# Fitting a nanobody to a bacterial DUF4258 domain-containing protein

This site on a bacterial DUF4258 domain-containing protein poses a mixed chemical problem: a binder must cover aromatic and other greasy side chains while accommodating charges and polar backbone. Every structure and outcome here is computed, and none is measured.

Target sequence: MSKIGVHPRVARRHPEVTPEDVAAAMRGMISYRQRPTGEWLAVGLDGRGRLIELVYQYDEEDDFFFVFHGMTPPSGKTLRELGLER

Starting nanobody: DVQLVESGGGLVQPGGSLRLSCAASGFTFRANTLGWFRQAPGKEREFIGAIRLMFDNTYYADSEQGRFTISRDNSKNTLYLQMNSLRPEDTAVYYCAKNEQGFNLLGLASTYDYWGQGTLVTVSS

Modelled complex:
């Protein structure tokens, strides 16, 4: 059972993306990649069928995933980086 | 460095059971996808199943459904393959592998970038 933490800045910057939307998109993840700097870039489907762009880290000490960026729709750069755009 | 070390292989009689282990190190276990493959003599590697460790999402090849179960122990960074009702056709070297990209086809060996050395399972009378 994985725990998900969502940074308050996500909803502040993107009010249309709630913590519940982030959690759903994490569970509905369709593509992900670990960047060389260690954080993860991903795209997932939320409970409303929107594609959510996500950036997160794993907190080993507390065994949870910390999401510090979430927005919809994903940027073109994100889609290209994940191989989801032609 | 990423390391995957399989163990638990051996000789077992038909109808028997065996649990394989894959000890993982050198990467964030919980954030990754790991798979089990096997290779019988003279054949290509065959997909058994995979797990996305973040949410315990397991995926199995159709041919292995019902007899094999993937599990893990997060405190030991260890992946398991429980194999039941073993048959002589299950004789193979069993591999644990790490998938690096989430949109890769999980059943294609070419999408896995790190592999263990394998552990031999022999099913014979």
């Amino acid at each position: 059972m994985s725990k998900i933490g969502v940074h308050p800045r996500v909803a502040r910057r993107h009010p249309e993306v709630t913590p519940e939307d982030v959690a759903a998109a994490m569970r509905g993840m369709i593509s992900y990649r670990q960047r060389p700097t260690g954080e993860w870039l991903a795209v997932g489907l939320d409970g409303r069928g929107r594609l959510i762009e996500l950036v997160y880290q794993y907190d080993e000490e507390d065994d949870f995933f910390f999401v510090f960026h979430g927005m919809t729709p994903p940027s073109g750069k994100t889609l290209r980086e994940l191989g989801l755009e032609r | 460095d990423v390391q995957l070390v399989e163990s638990g292989g051996g000789l077992v009689q038909p109808g028997g059971s065996l649990r394989l282990s894959c000890a993982a190190s050198g990467f964030t276990f919980r954030a990754n996808t790991l798979g089990w493959f096997r290779q019988a003599p003279g054949k290509e590697r065959e997909f058994i199943g995979a797990i996305r460790l973040m949410f315990d999402n397991t995926y199995y090849a159709d041919s292995e459904q019902g007899r094999f179960t993937i599990s893990r122990d997060n405190s030991k960074n260890t992946l398991y393959l429980q194999m039941n009702s073993l048959r002589p056709e299950d004789t193979a070297v069993y591999y644990c592998a790490k998938n690096e990209q989430g949109f890769n086809l999980l059943g294609l060996a070419s999408t896995y970038d790190y592999w263990g050395q394998g552990t031999l399972v022999t099913v014979s009378s």

Numbering is sequential along each chain, with no antibody scheme. At the start, the binder's CDR1 loop meets target residues including Y32, W40, Y58 and D63. CDR2 covers a largely hydrophobic patch around target M26, and CDR3 touches target S31.

## Candidate 1: F103->T

Q: Binder F103, in CDR3, rests against target S31. What does a smaller, polar threonine do?

A: Predicted affinity rises, and this becomes the current lead. T103 only grazes target I30, but binder Q101 and N104 gain backbone-to-backbone hydrogen bonds with target Y32 and I30, respectively. Removing the ring probably lets the loop approach the target strand.

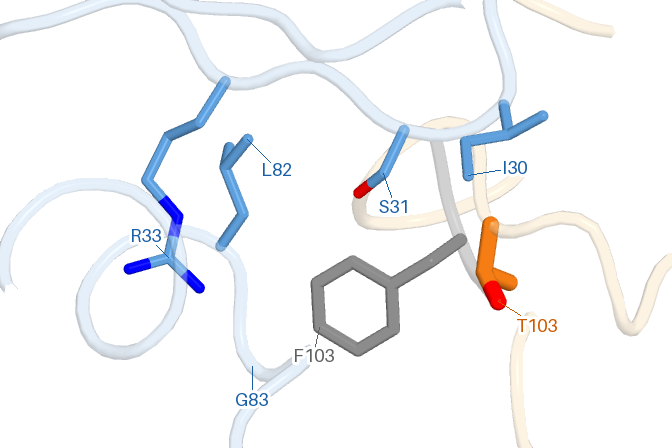
F103->T near target I30, S31 and R33, with the old side chain gray, the new one orange and target residues blue. In every panel, a dashed line is a polar contact in that particular model; some don't hold up in repeat predictions, and the text doesn't count them.

## Candidate 2: A31->Y

Q: Binder A31, in CDR1, sets its methyl against target W40. How does tyrosine fare?

A: It is predicted to be very harmful, and no reliable pose emerges. The ring may be too large for this space.

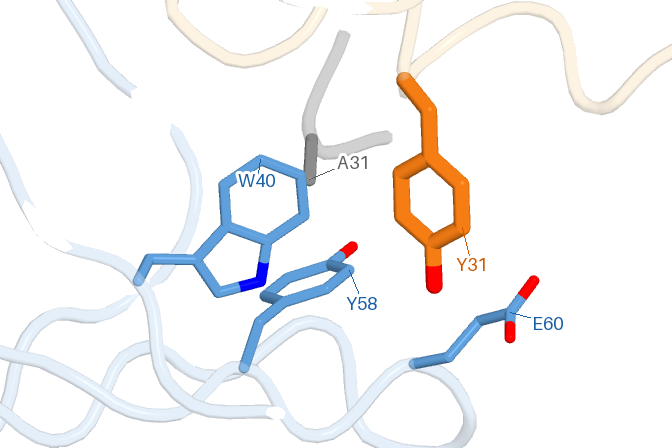
A31->Y with target W40, Y58 and E60.

## Candidate 3: D56->G

Q: Binder D56, in CDR2, has no consistent target contact. What happens with glycine?

A: Predicted affinity rises sharply, and the mutation joins the current lead. G56 also lacks a lasting contact. Binder Q101 now lies against target Y32 and R33 and hydrogen-bonds to the target's Q34 backbone, while both backbone bonds from candidate 1 disappear. Local contacts do not explain the gain; greater backbone freedom or the loss of a charge might.

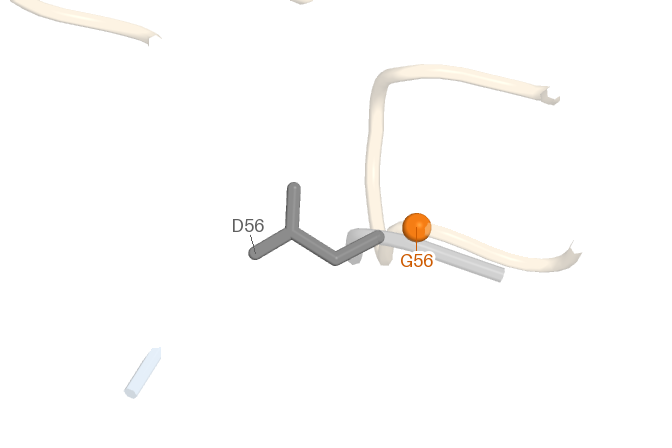
D56->G, with no target residue near enough to draw.

## Candidate 4: N32->H

Q: Binder N32, in CDR1, brushes target Y32 and W40. What does histidine change?

A: It is predicted to be harmless but no real gain, so the current lead keeps asparagine. H32 settles against target W40 while binder Q101 loses that contact, possibly an even trade.

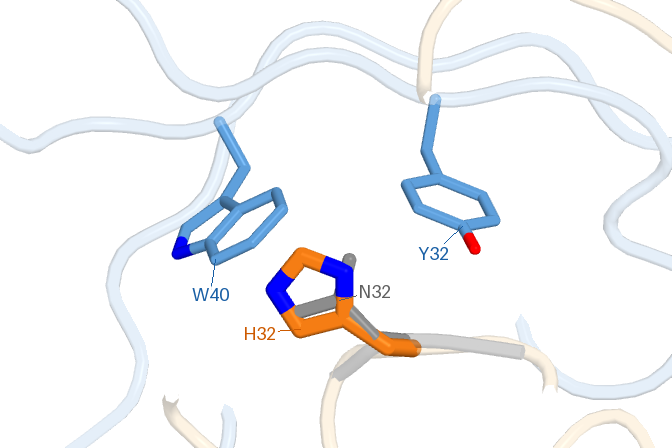
N32->H beside target Y32 and W40.

## Candidate 5: Q101->F

Q: Binder Q101, in CDR3, contacts target Y32, R33 and W40 and hydrogen-bonds to the Q34 backbone. What follows from phenylalanine?

A: Predicted affinity falls steeply. F101 touches target R33 and L82 and makes backbone hydrogen bonds with S31 and Y32, but binder G102 and T103 lose their bonds to that strand, and N104 leaves target L84. The ring cannot replace the amide's hydrogen bonding and appears to shift the loop.

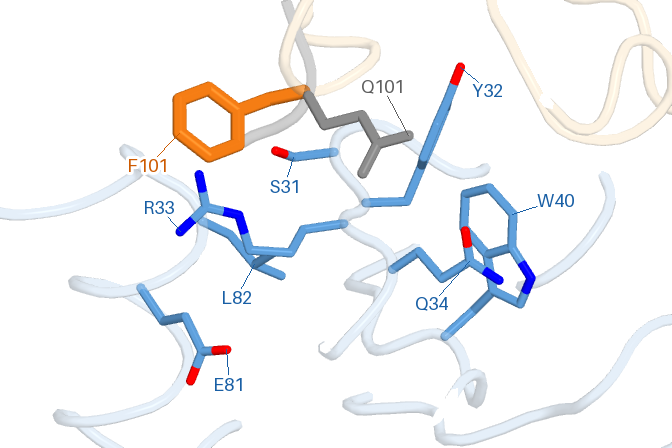
Q101->F among target S31, Y32, R33, Q34, W40 and L82.

## Candidate 6: N104->S

Q: Binder N104, in CDR3, leans on target L84. How does serine compare?

A: It is predicted to be helpful and enters the current lead alongside T103 and G56. S104 only skims target I30, S31 and L84. No firm new contact explains this, though a smaller residue may fit more easily.

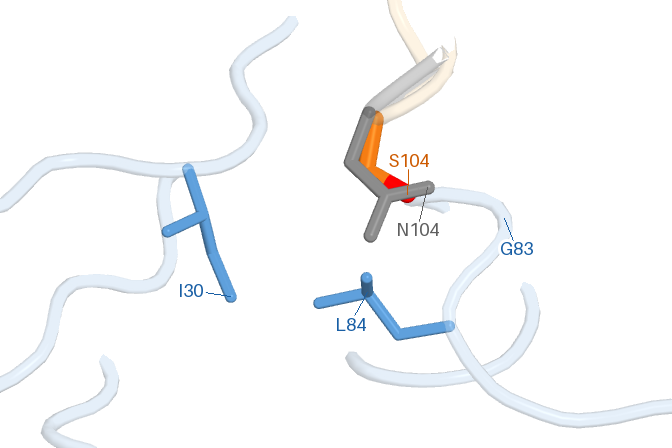
N104->S near target I30, G83 and L84.

## Candidate 7: G102->W

Q: Binder G102, in CDR3, pairs its backbone with that of target Y32. What does tryptophan do here?

A: Predicted affinity falls sharply, and the binder cannot be placed with confidence. Such a close backbone approach probably leaves no room for an indole.

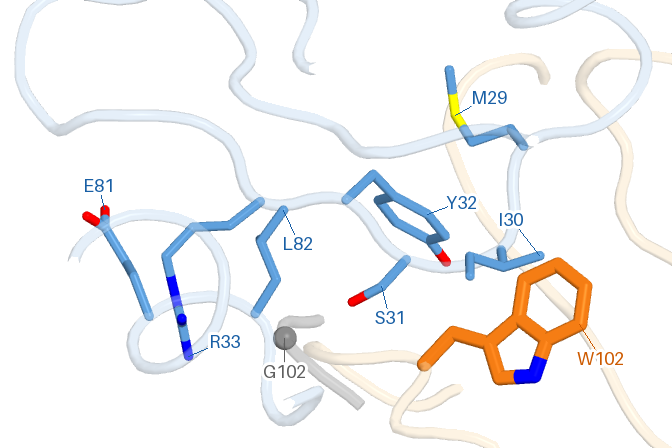
G102->W laid onto the earlier design's pose, near target S31, Y32 and R33.

## Candidate 8: A31->L

Q: Binder A31 touches target W40. What if leucine extends its hydrophobic reach?

A: The mutation is predicted to be very harmful. L31 contacts target W40, Y58 and F65 and makes a backbone hydrogen bond to Y32. However, binder T28 loses target W40, binder M54 loses target M26, and binder T103 loses its bond to target S31. The bulk seems to win local contacts by disturbing all three loops.

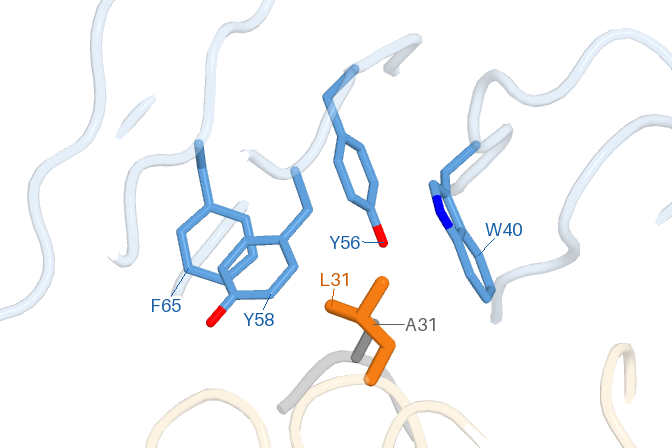
A31->L among target W40, Y56, Y58 and F65.

## Candidate 9: G56->D

Q: Binder G56 makes no lasting target contact. What happens when aspartate returns?

A: Predicted affinity falls greatly. D56 still has no regular partner. Binder Q101 regains its backbone bond with target Y32, but binder T28 loses target W40 and E60, and binder R52 its bond to target I30. This again suggests an indirect effect of loop shape or charge.

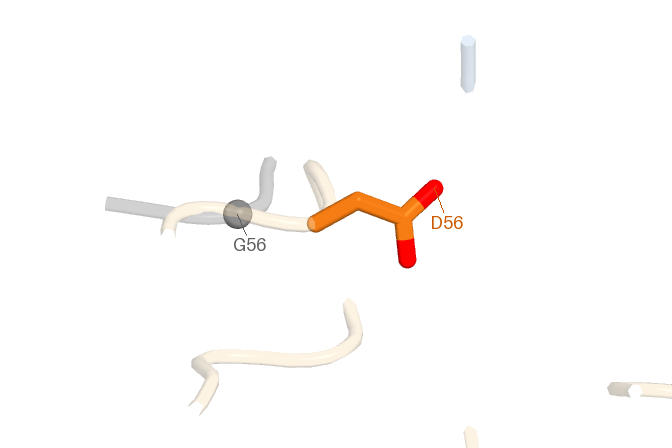
G56->D, with no target residue close enough to show.

## Candidate 10: N32->V

Q: Binder N32 only grazes target Y32 and W40. How does valine fare?

A: It is predicted to be very harmful, with no dependable pose. A branched, nonpolar residue may fail to support the loop as asparagine and histidine do.

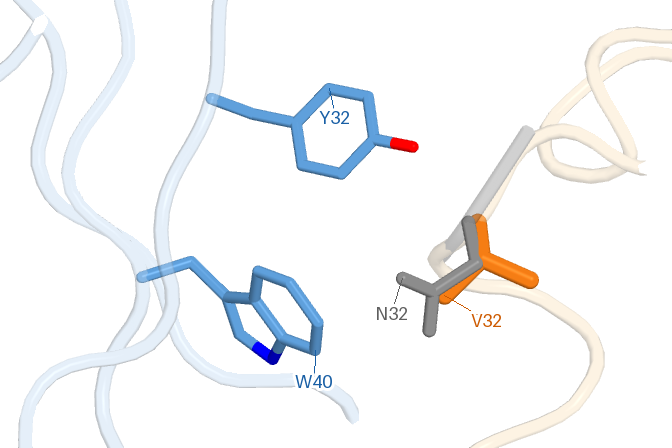
N32->V beside target Y32 and W40.

## Candidate 11: N32->S

Q: Serine is polar but shorter. What happens when it replaces binder N32 at the fringe of target Y32 and W40?

A: Predicted affinity falls steeply. S32 just brushes target Y32. Binder Q101 trades its packing against Y32 and its bond to target Q34 for a backbone bond with Y32, and binder T28 loses target E60. The position may need the reach and flat polar group that asparagine and histidine share.

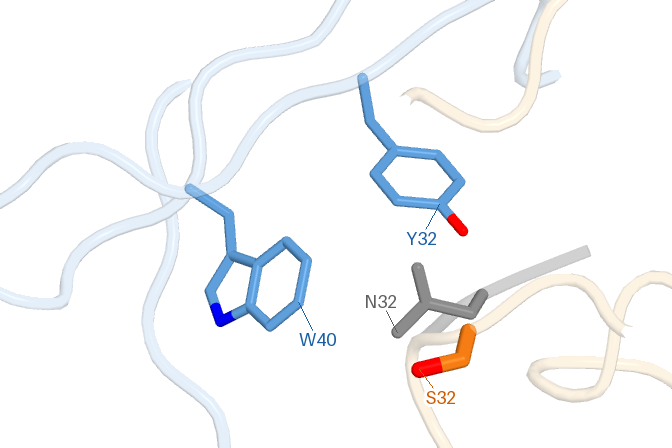
N32->S with target Y32 and W40.

## Candidate 12: G102->Y

Q: Binder G102 hydrogen-bonds to the backbone of target Y32. What is the effect of tyrosine?

A: It is predicted to be strongly harmful. Y102 rests on target S31 without that bond, and binder R52 moves from target I30 to the backbone of M26 and R27. As with tryptophan, a ring probably obstructs backbone pairing.

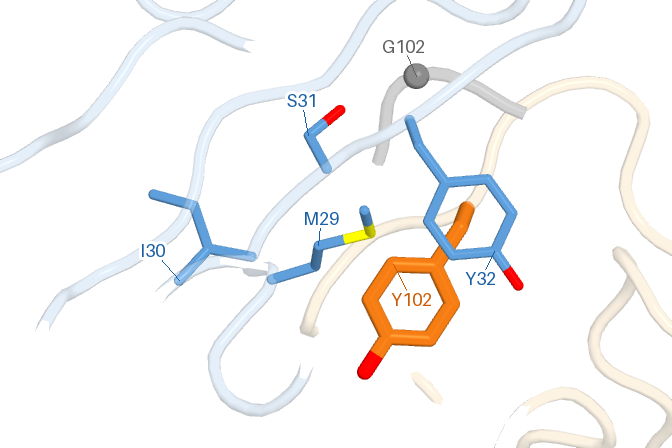
G102->Y near target I30, S31 and Y32, with the old binder laid onto the new pose.

## Candidate 13: T28->H

Q: Binder T28, in CDR1, nestles against target W40, Y58 and E60. How does histidine compare?

A: Predicted affinity falls sharply, and the pose is uncertain. Imidazole may be too wide for the space threonine fills.

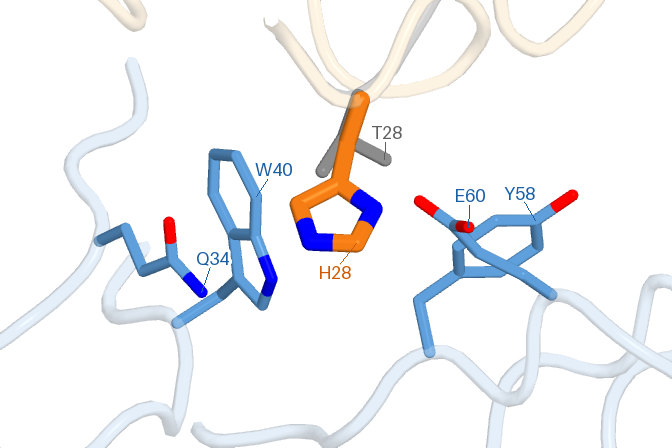
T28->H laid onto the earlier design's pose, near target W40, Y58 and E60.

## Candidate 14: S104->W

Q: Binder S104 lightly touches target I30, S31 and L84. What does tryptophan bring?

A: It is predicted to be very harmful. W104 presses on target I30, but binder T28 loses target W40 and E60, and binder Q101 swaps packing for a backbone bond at target Y32. Together with serine's advantage over asparagine, this suggests that smaller suits this position.

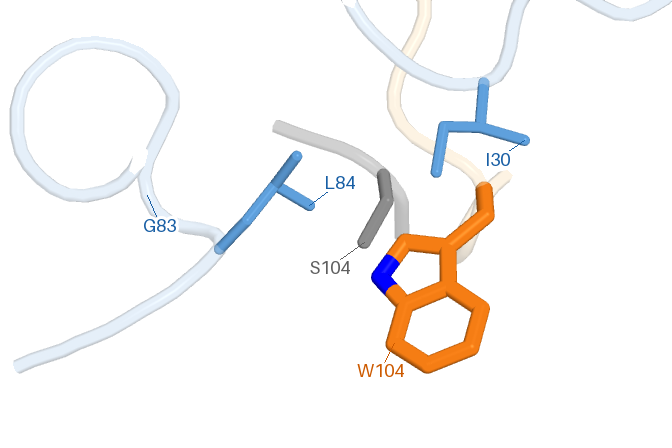
S104->W near target I30, G83 and L84.

## Candidate 15: M54->F

Q: Binder M54, in CDR2, lies among target M26, M29, Y56 and F65. What happens with another hydrophobic residue, phenylalanine?

A: Predicted affinity falls greatly. F54 keeps target M29 and F65 and adds Y32, but loses M26 and Y56. A flexible chain probably follows this surface better than a rigid ring.

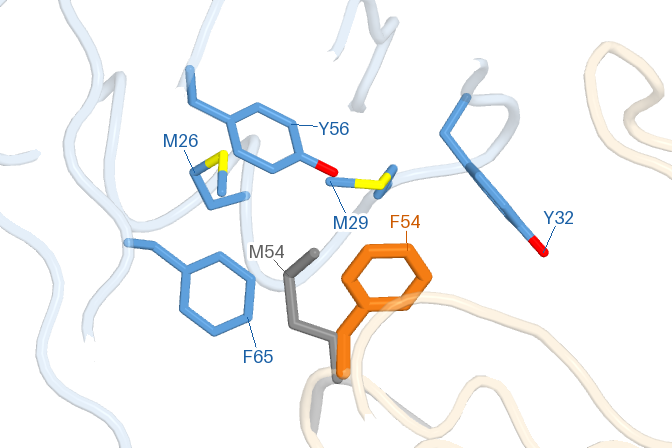
M54->F among target M26, M29, Y32, Y56 and F65.

## Candidate 16: R52->Y

Q: Binder R52, in CDR2, lies against target I30 and hydrogen-bonds to its backbone. How does tyrosine fare?

A: It is predicted to be strongly harmful. Y52 contacts target M29 and Y32 instead, while binder T28 loses target W40 and binder T103 its bond to target S31. Tyrosine apparently cannot stand in for arginine's long, flexible hydrogen-bond donor.

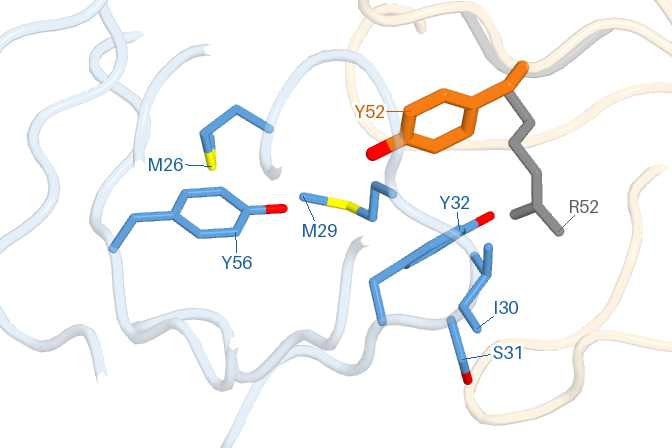
R52->Y near target M29, I30 and Y32.

## Candidate 17: R52->S

Q: What if a small serine replaces binder R52, the partner of target I30?

A: Predicted affinity falls steeply, and no trustworthy pose results. Serine is probably too short to reach the target backbone.

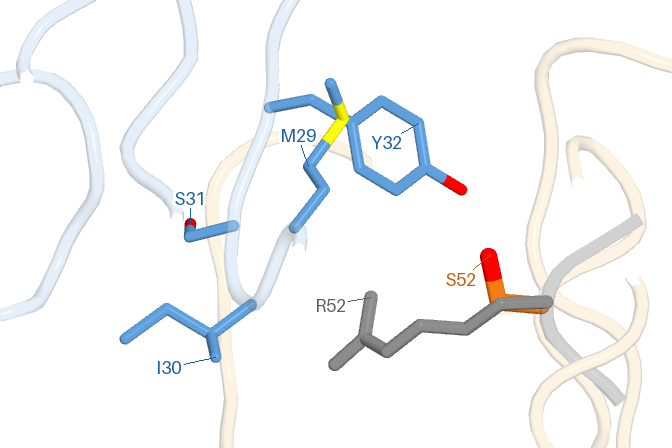
R52->S near target M29, I30, S31 and Y32.

## Candidate 18: A31->T

Q: Binder A31 sits against target W40. What does the modestly larger threonine do?

A: It is predicted to be very harmful. T31 keeps target W40 and adds Y58, but binder T28 loses target W40 and E60, and binder T103 its bond to target S31. Like tyrosine and leucine, it seems to exceed the available room.

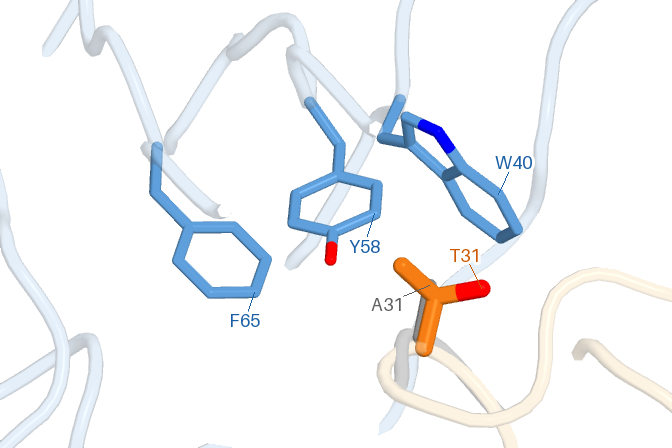
A31->T with target W40, Y58 and F65.

## What this target wants from a binder

The best design is candidate 6, carrying F103->T, D56->G and N104->S. Its predicted affinity is far above that of the start, and its interface is modelled with confidence.

Final sequence: DVQLVESGGGLVQPGGSLRLSCAASGFTFRANTLGWFRQAPGKEREFIGAIRLMFGNTYYADSEQGRFTISRDNSKNTLYLQMNSLRPEDTAVYYCAKNEQGTSLLGLASTYDYWGQGTLVTVSS

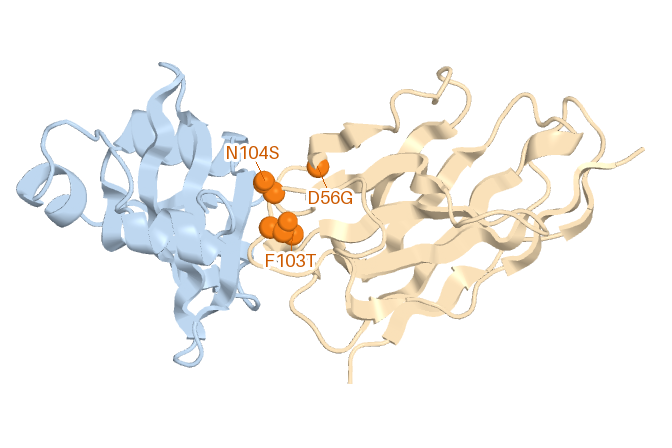
The final complex, with the target pale blue, the binder pale orange and the side chains that differ from the start as orange spheres.

In CDR1, the predictions favor compact T28 and A31 against target W40, with asparagine or histidine at binder position 32. In CDR2, they favor R52 reaching the backbone of target I30, flexible M54 on the hydrophobic patch, and glycine over aspartate at 56. Binder R30 forms a salt bridge with target D63, T33 hydrogen-bonds to target Y32, and F55 covers target I4 and M26, although these three binder positions are untested.

In CDR3, the predictions favor Q101 for its bond to the backbone of target Q34, followed by small residues: G102 and T103 hydrogen-bonding to target Y32 and S31, then S104. They disfavor added bulk at binder positions 28, 31, 102 and 104, rings at 52, 54, 101 and 103, and shorter side chains at 32 and 52. On this surface, a contact gained by a bigger side chain often comes with others lost elsewhere.